The target is a DUF4258 domain-containing protein from Fibrobacter.

Target sequence: MNIKISEHAKQRMDERGVSEEQVRNFFDSNEPISYWKISDFDNSVILVDTVFDGCKFRLVYNALTDTLITLFPRR

Starting antibody Fv, each chain numbered sequentially: VH: QITLKESGPTLVKPTQTLTLTCTVSGFELSKNAIHWIRQPPGKALEWLGVIKRNGVLKYNAAFMSRLTITKDNSKNQVVLTMNNMDPVDTATYYCARFSVYTQVIDYWGQGTLVTVSS VL: DIQMTQSPSSLSASVGDRVTITCKASQDIRDFLAWYQQKPGKAPKLLIYDTYHRFTGVPDRFSGSGYGTDFTFTISSLQPEDIATYFCQQSGQRPRTFGQGTKLEIK

All structures and binding changes here are computed predictions, not laboratory measurements.

## Trial 1

Light-chain Y49D would impair recognition of the target. True?

Prediction: True, recognition would be impaired, so the starting design remains the template, the best design so far. Framework residue Tyr49 has no stable target contact, yet with aspartate the complex cannot be placed reliably. The ring may support the neighbouring binding loops.

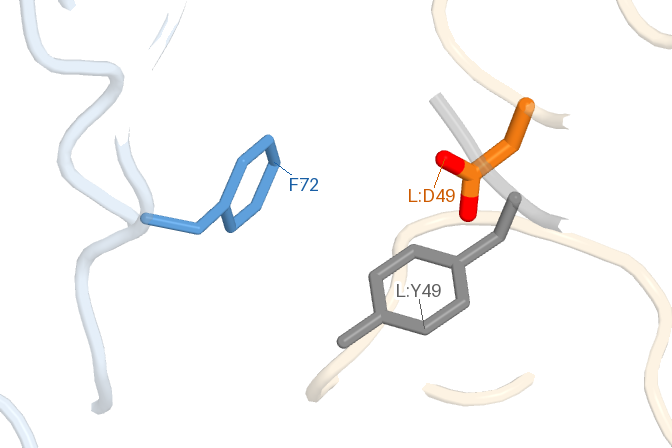
Light-chain Y49D near target Phe72, with the old side chain gray, the new one orange and the target blue. Dashes in these pictures mark polar contacts in a single prediction; some don't hold up in repeat predictions, and the text doesn't count them.

## Trial 2

How does binding shift, if at all, with heavy-chain N54D?

Prediction: It shifts upward, and N54D joins the template. In CDR-H2, Asn54 only grazes target Asp42. Aspartate packs against that residue and hydrogen-bonds to the backbone of target Asn43, which may outweigh the repulsion between the two acids. Light-chain Phe32 also gains contact with target Tyr35.

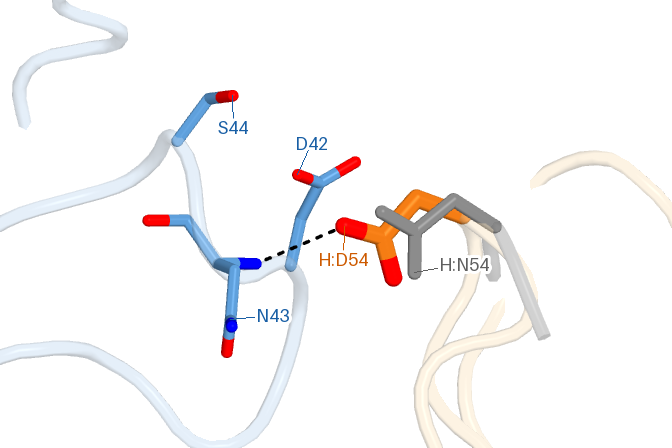
Heavy-chain N54D beside target Asp42, Asn43 and Ser44.

## Trial 3

If light-chain S91Q were the only difference from the template, would binding remain the same?

Prediction: Yes, roughly, and serine stays. This CDR-L3 position hydrogen-bonds to target Lys37 through its backbone, a bond available with either side chain.

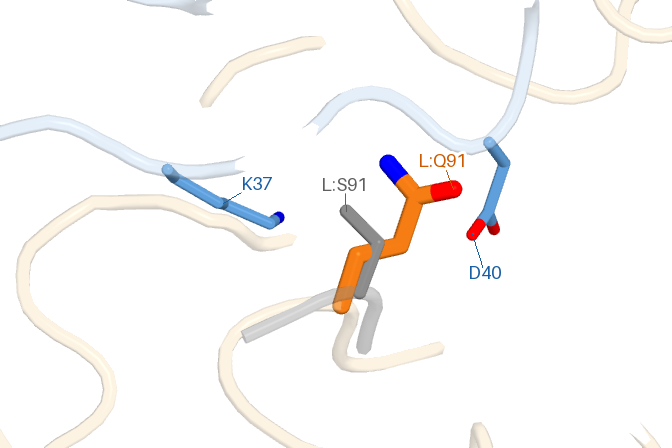
Light-chain S91Q with target Lys37 and Asp40.

## Trial 4

Where does heavy-chain F98L land relative to the template?

Prediction: On par, so the template is unchanged. Leucine rests against target Asp40 and Phe41 as phenylalanine does, suggesting that this CDR-H3 position can manage without an aromatic ring.

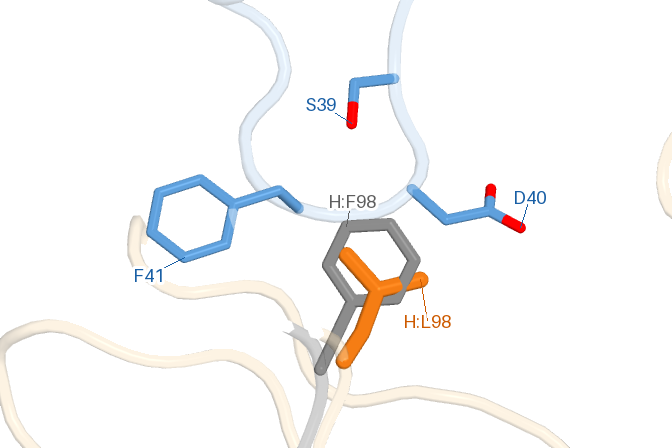
Heavy-chain F98L near target Ser39, Asp40 and Phe41.

## Trial 5

Heavy-chain R53D would impair recognition of the target. True?

Prediction: True, and severely, so arginine stays. In CDR-H2, Arg53 forms a salt bridge with target Asp42, and both packs against target Phe41 and shares a backbone hydrogen bond with it. The variant has no dependable binding pose, plausibly because charge reversal turns attraction into repulsion.

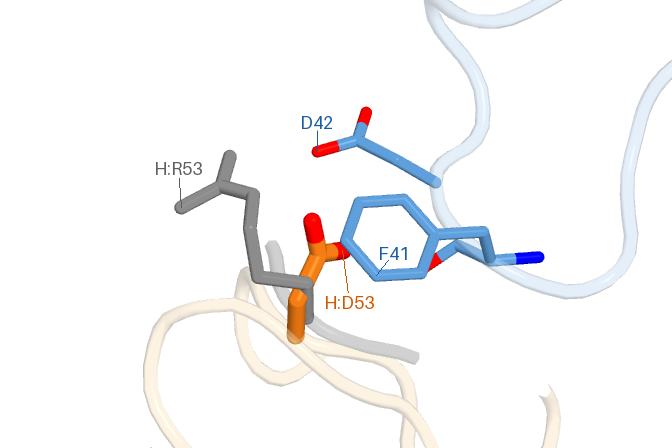
Heavy-chain R53D overlaid on the template's pose, with target Phe41 and Asp42.

## Trial 6

Can you tell me whether binding shifts with light-chain F32L?

Prediction: It doesn't shift appreciably, and the template stands. In CDR-L1, Phe32 lies against target Tyr35, Lys37 and Arg58. Leucine keeps only the Arg58 contact, so the other two appear dispensable.

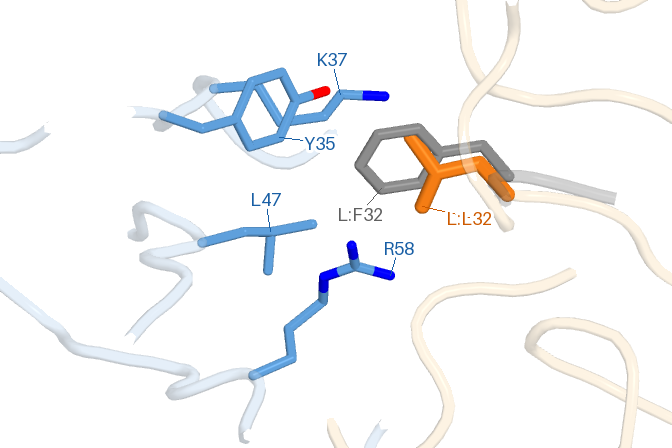
Light-chain F32L among target Tyr35, Lys37, Leu47 and Arg58.

## Trial 7

If heavy-chain D54R + light-chain H53Y were the only differences from the template, would binding remain the same?

Prediction: No, it would decrease, and the pair is dropped. Heavy-chain Arg54 trades the hydrogen bond to target Asn43 for a salt bridge with target Asp42. In CDR-L2, Tyr53 preserves histidine's packing against target Pro73 and the hydrogen bond to its backbone. These contacts do not reveal which mutation is responsible.

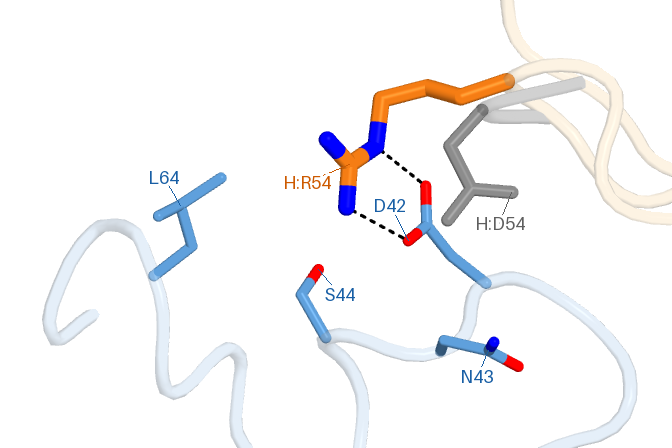
Heavy-chain D54R with target Asp42, Asn43, Ser44 and Leu64.

## Trial 8

Where does heavy-chain H35N + D54H land relative to the template?

Prediction: Below it, and neither mutation is kept. In CDR-H1, the smaller Asn35 loses histidine's contact with target Asp40. Heavy-chain His54 hydrogen-bonds to target Asp42 but gives up the bond to target Asn43. Either loss could contribute.

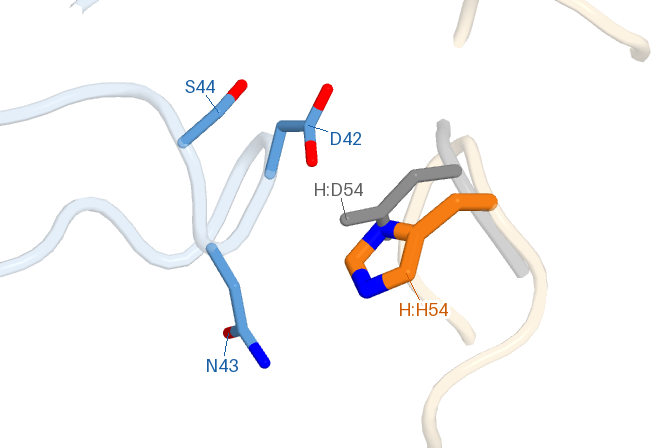
Heavy-chain D54H beside target Asp42, Asn43 and Ser44.

## Trial 9

Heavy-chain A33W would impair recognition of the target. True?

Prediction: True, recognition would suffer greatly, so alanine stays. In CDR-H1, Ala33 sits against target Phe41, and with tryptophan no convincing complex emerges. A space that suits a methyl group probably cannot hold an indole ring.

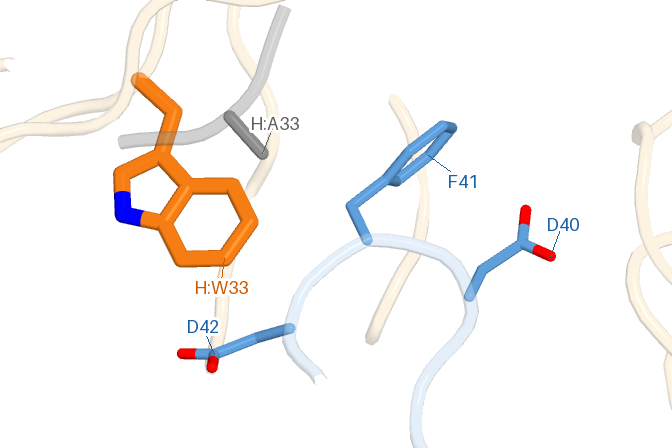
Heavy-chain A33W near target Asp40, Phe41 and Asp42.

## Trial 10

How does binding shift, if at all, with heavy-chain Y101F?

Prediction: It holds steady, and tyrosine remains. Either ring at this CDR-H3 position meets target His8, Ile69 and Thr70, so the hydroxyl seems to add little.

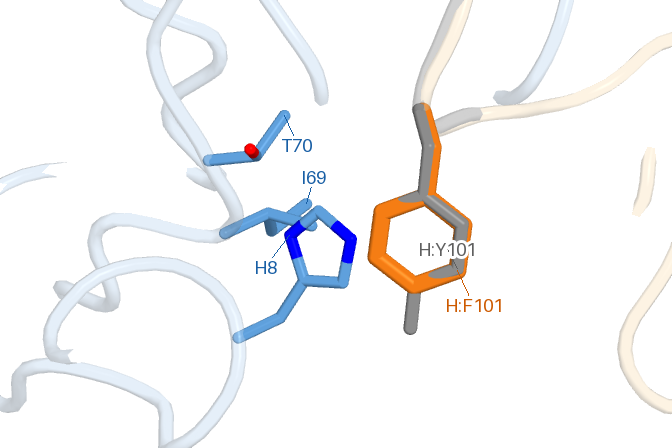
Heavy-chain Y101F with target His8, Ile69 and Thr70.

## Trial 11

With only heavy-chain Q103V + light-chain D50Y changed, would binding remain the same?

Prediction: No, it would decrease, and the template stands. In CDR-H3, Val103 still touches target Leu47 and Val60 but cannot make glutamine's hydrogen bond to target Ser39. In CDR-L2, Tyr50 keeps contact with target Phe72 but loses aspartate's salt bridge to target Arg58. The bridge from light-chain Asp31 to target Arg74 also disappears. Lost polar pairing is a likely cause, though neither mutation is isolated.

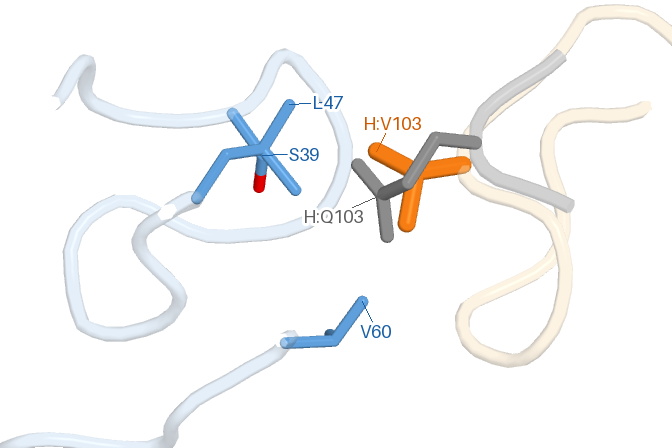
Heavy-chain Q103V among target Ser39, Leu47 and Val60.

## Trial 12

Where does heavy-chain K58S + Y101T land relative to the template?

Prediction: Below it, so both are set aside. In CDR-H2, Ser58 loses lysine's glancing contact with target Asn43. Heavy-chain Thr101 reaches target His8 but no longer Ile69 or Thr70, and light-chain Arg94 loses its salt bridge to target Asp40. The missing ring may matter, but K58S could share the blame.

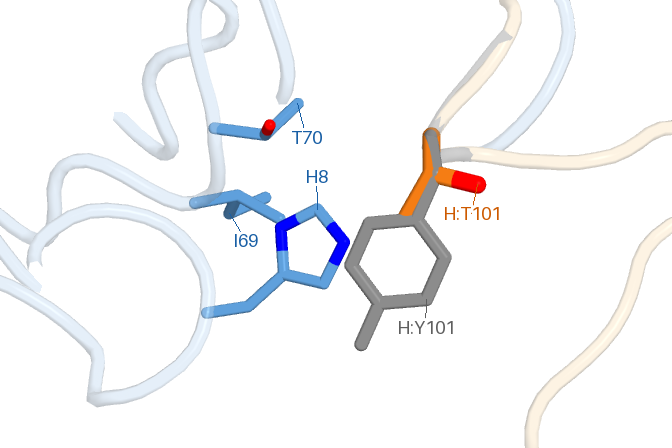
Heavy-chain Y101T near target His8, Ile69 and Thr70.

## Trial 13

Heavy-chain D54R alone would impair recognition of the target. True?

Prediction: Not true; recognition stays steady, and aspartate is retained. Arginine's salt bridge with target Asp42 may compensate for the lost hydrogen bond to target Asn43, letting opposite charges serve about equally. This points to light-chain H53Y, alone or in combination, as the liability in trial 7.

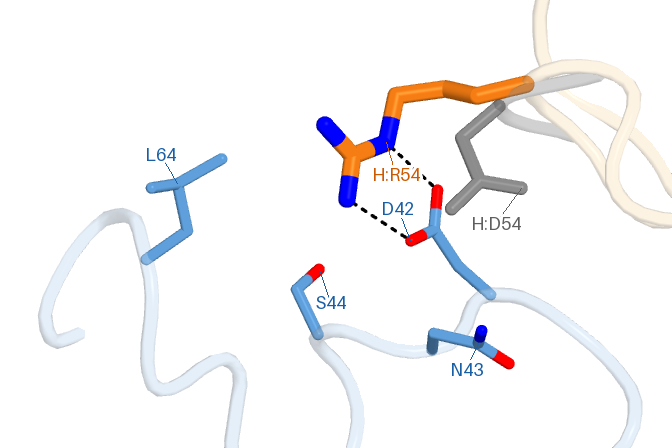
Heavy-chain D54R beside target Asp42, Asn43, Ser44 and Leu64.

## Trial 14

Can you tell me whether binding shifts with heavy-chain V104A?

Prediction: It shifts upward, and V104A enters the template. Neither residue at this CDR-H3 position makes lasting contact with the target. Elsewhere, heavy-chain Lys52 gains a salt bridge with target Asp40, light-chain His53 meets target Phe72, and light-chain Arg96 is no longer close to the like-charged target Lys37. The effect seems indirect, perhaps through how the loop settles.

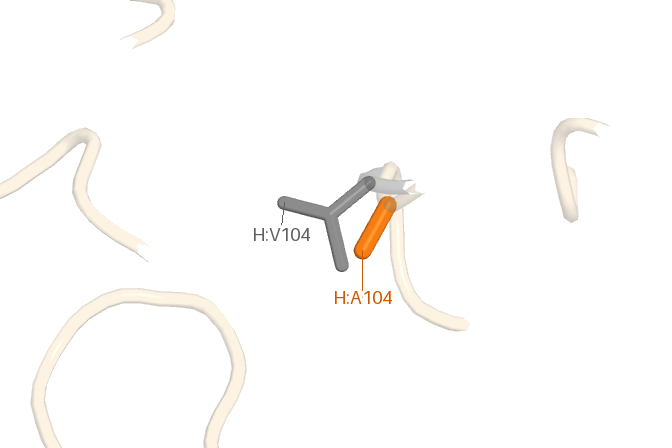
Heavy-chain V104A, with no target residue near enough to draw.

## Trial 15

If heavy-chain F98A were the only difference from the template, would binding remain the same?

Prediction: No, it would fall sharply, so phenylalanine stays. Its ring presses against target Asp40 and Phe41, whereas the alanine variant has no reliable pose. Since leucine is tolerated, the position probably needs hydrophobic bulk.

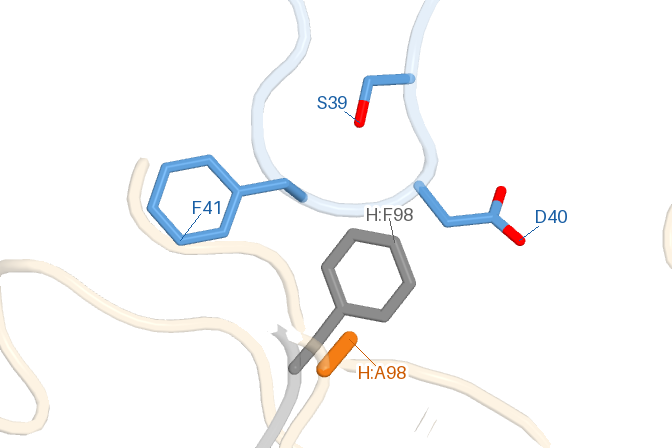
Heavy-chain F98A with target Ser39, Asp40 and Phe41.

## Trial 16

Where does light-chain H53N land relative to the template?

Prediction: On par, and histidine is retained. Asparagine only brushes target Phe72 and Pro73 and loses the hydrogen bond to the latter's backbone. A new contact between light-chain Tyr52 and target Arg74 may offset this.

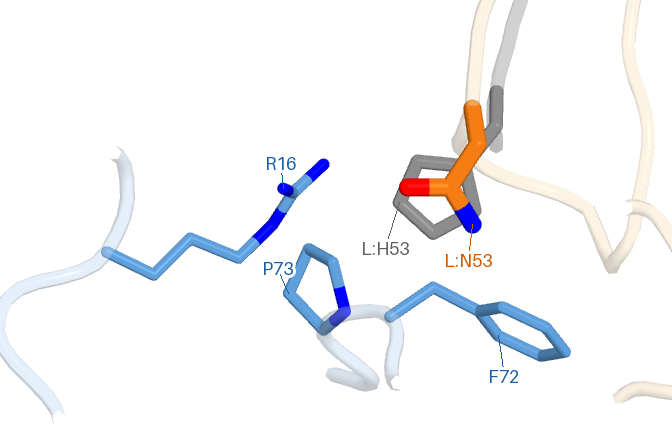
Light-chain H53N near target Arg16, Phe72 and Pro73.

## Trial 17

Heavy-chain T102V + light-chain S91Q would impair recognition of the target. True?

Prediction: Not true; recognition would improve, and both join the template. In CDR-H3, Val102 skims target Phe72 as threonine does, while light-chain Gln91 keeps the backbone bond to target Lys37. The contact changes seen with V104A reverse, and heavy-chain Tyr101 leaves target Thr70, so contacts do not explain the gain. The neutral result for S91Q on an earlier template hints at T102V, but that mutation is never tested alone.

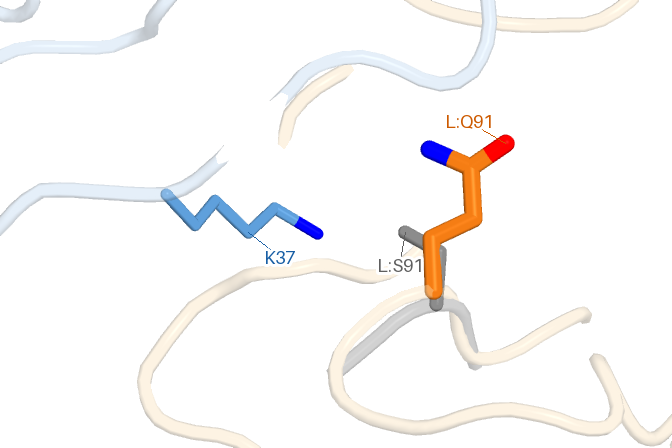
Light-chain S91Q beside target Lys37.

## The best design

The best design carries heavy-chain N54D + T102V + V104A and light-chain S91Q, and is predicted to bind far better than the start.

Final sequence: VH: QITLKESGPTLVKPTQTLTLTCTVSGFELSKNAIHWIRQPPGKALEWLGVIKRDGVLKYNAAFMSRLTITKDNSKNQVVLTMNNMDPVDTATYYCARFSVYVQAIDYWGQGTLVTVSS VL: DIQMTQSPSSLSASVGDRVTITCKASQDIRDFLAWYQQKPGKAPKLLIYDTYHRFTGVPDRFSGSGYGTDFTFTISSLQPEDIATYFCQQQGQRPRTFGQGTKLEIK

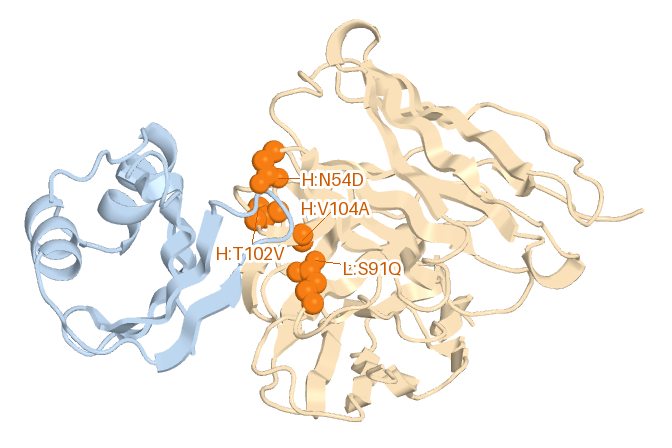
The whole final complex, with the target pale blue, the binder pale orange and side chains that differ from the start as orange spheres.

## What does this target want from a binder?

The predictions favor a close fit around the target loop from Ser39 to Asn43. Target Phe41 suits a small residue at heavy-chain position 33 and a bulky hydrophobic one at 98. The flanking acids suit positive partners: heavy-chain Arg53 for target Asp42 and light-chain Arg96 for target Asp40. At heavy-chain 54, engaging the loop seems to matter more than the sign of the charge, as aspartate and arginine both serve.

Beyond that loop, the favored designs keep an aromatic ring at heavy-chain 101, glutamine at heavy-chain 103, and light-chain Asp31 and Asp50 facing the target's Arg58 and Arg74 patch, though this rests largely on contacts and paired mutations. Residues with little direct contact count too: alanine is preferred to valine at heavy-chain 104, and tyrosine to aspartate at light-chain 49, which meets target Phe72 in the final design.

Above all, the predictions favor avoiding a large side chain at heavy-chain 33, a negative charge at heavy-chain 53 and a loss of bulk at heavy-chain 98.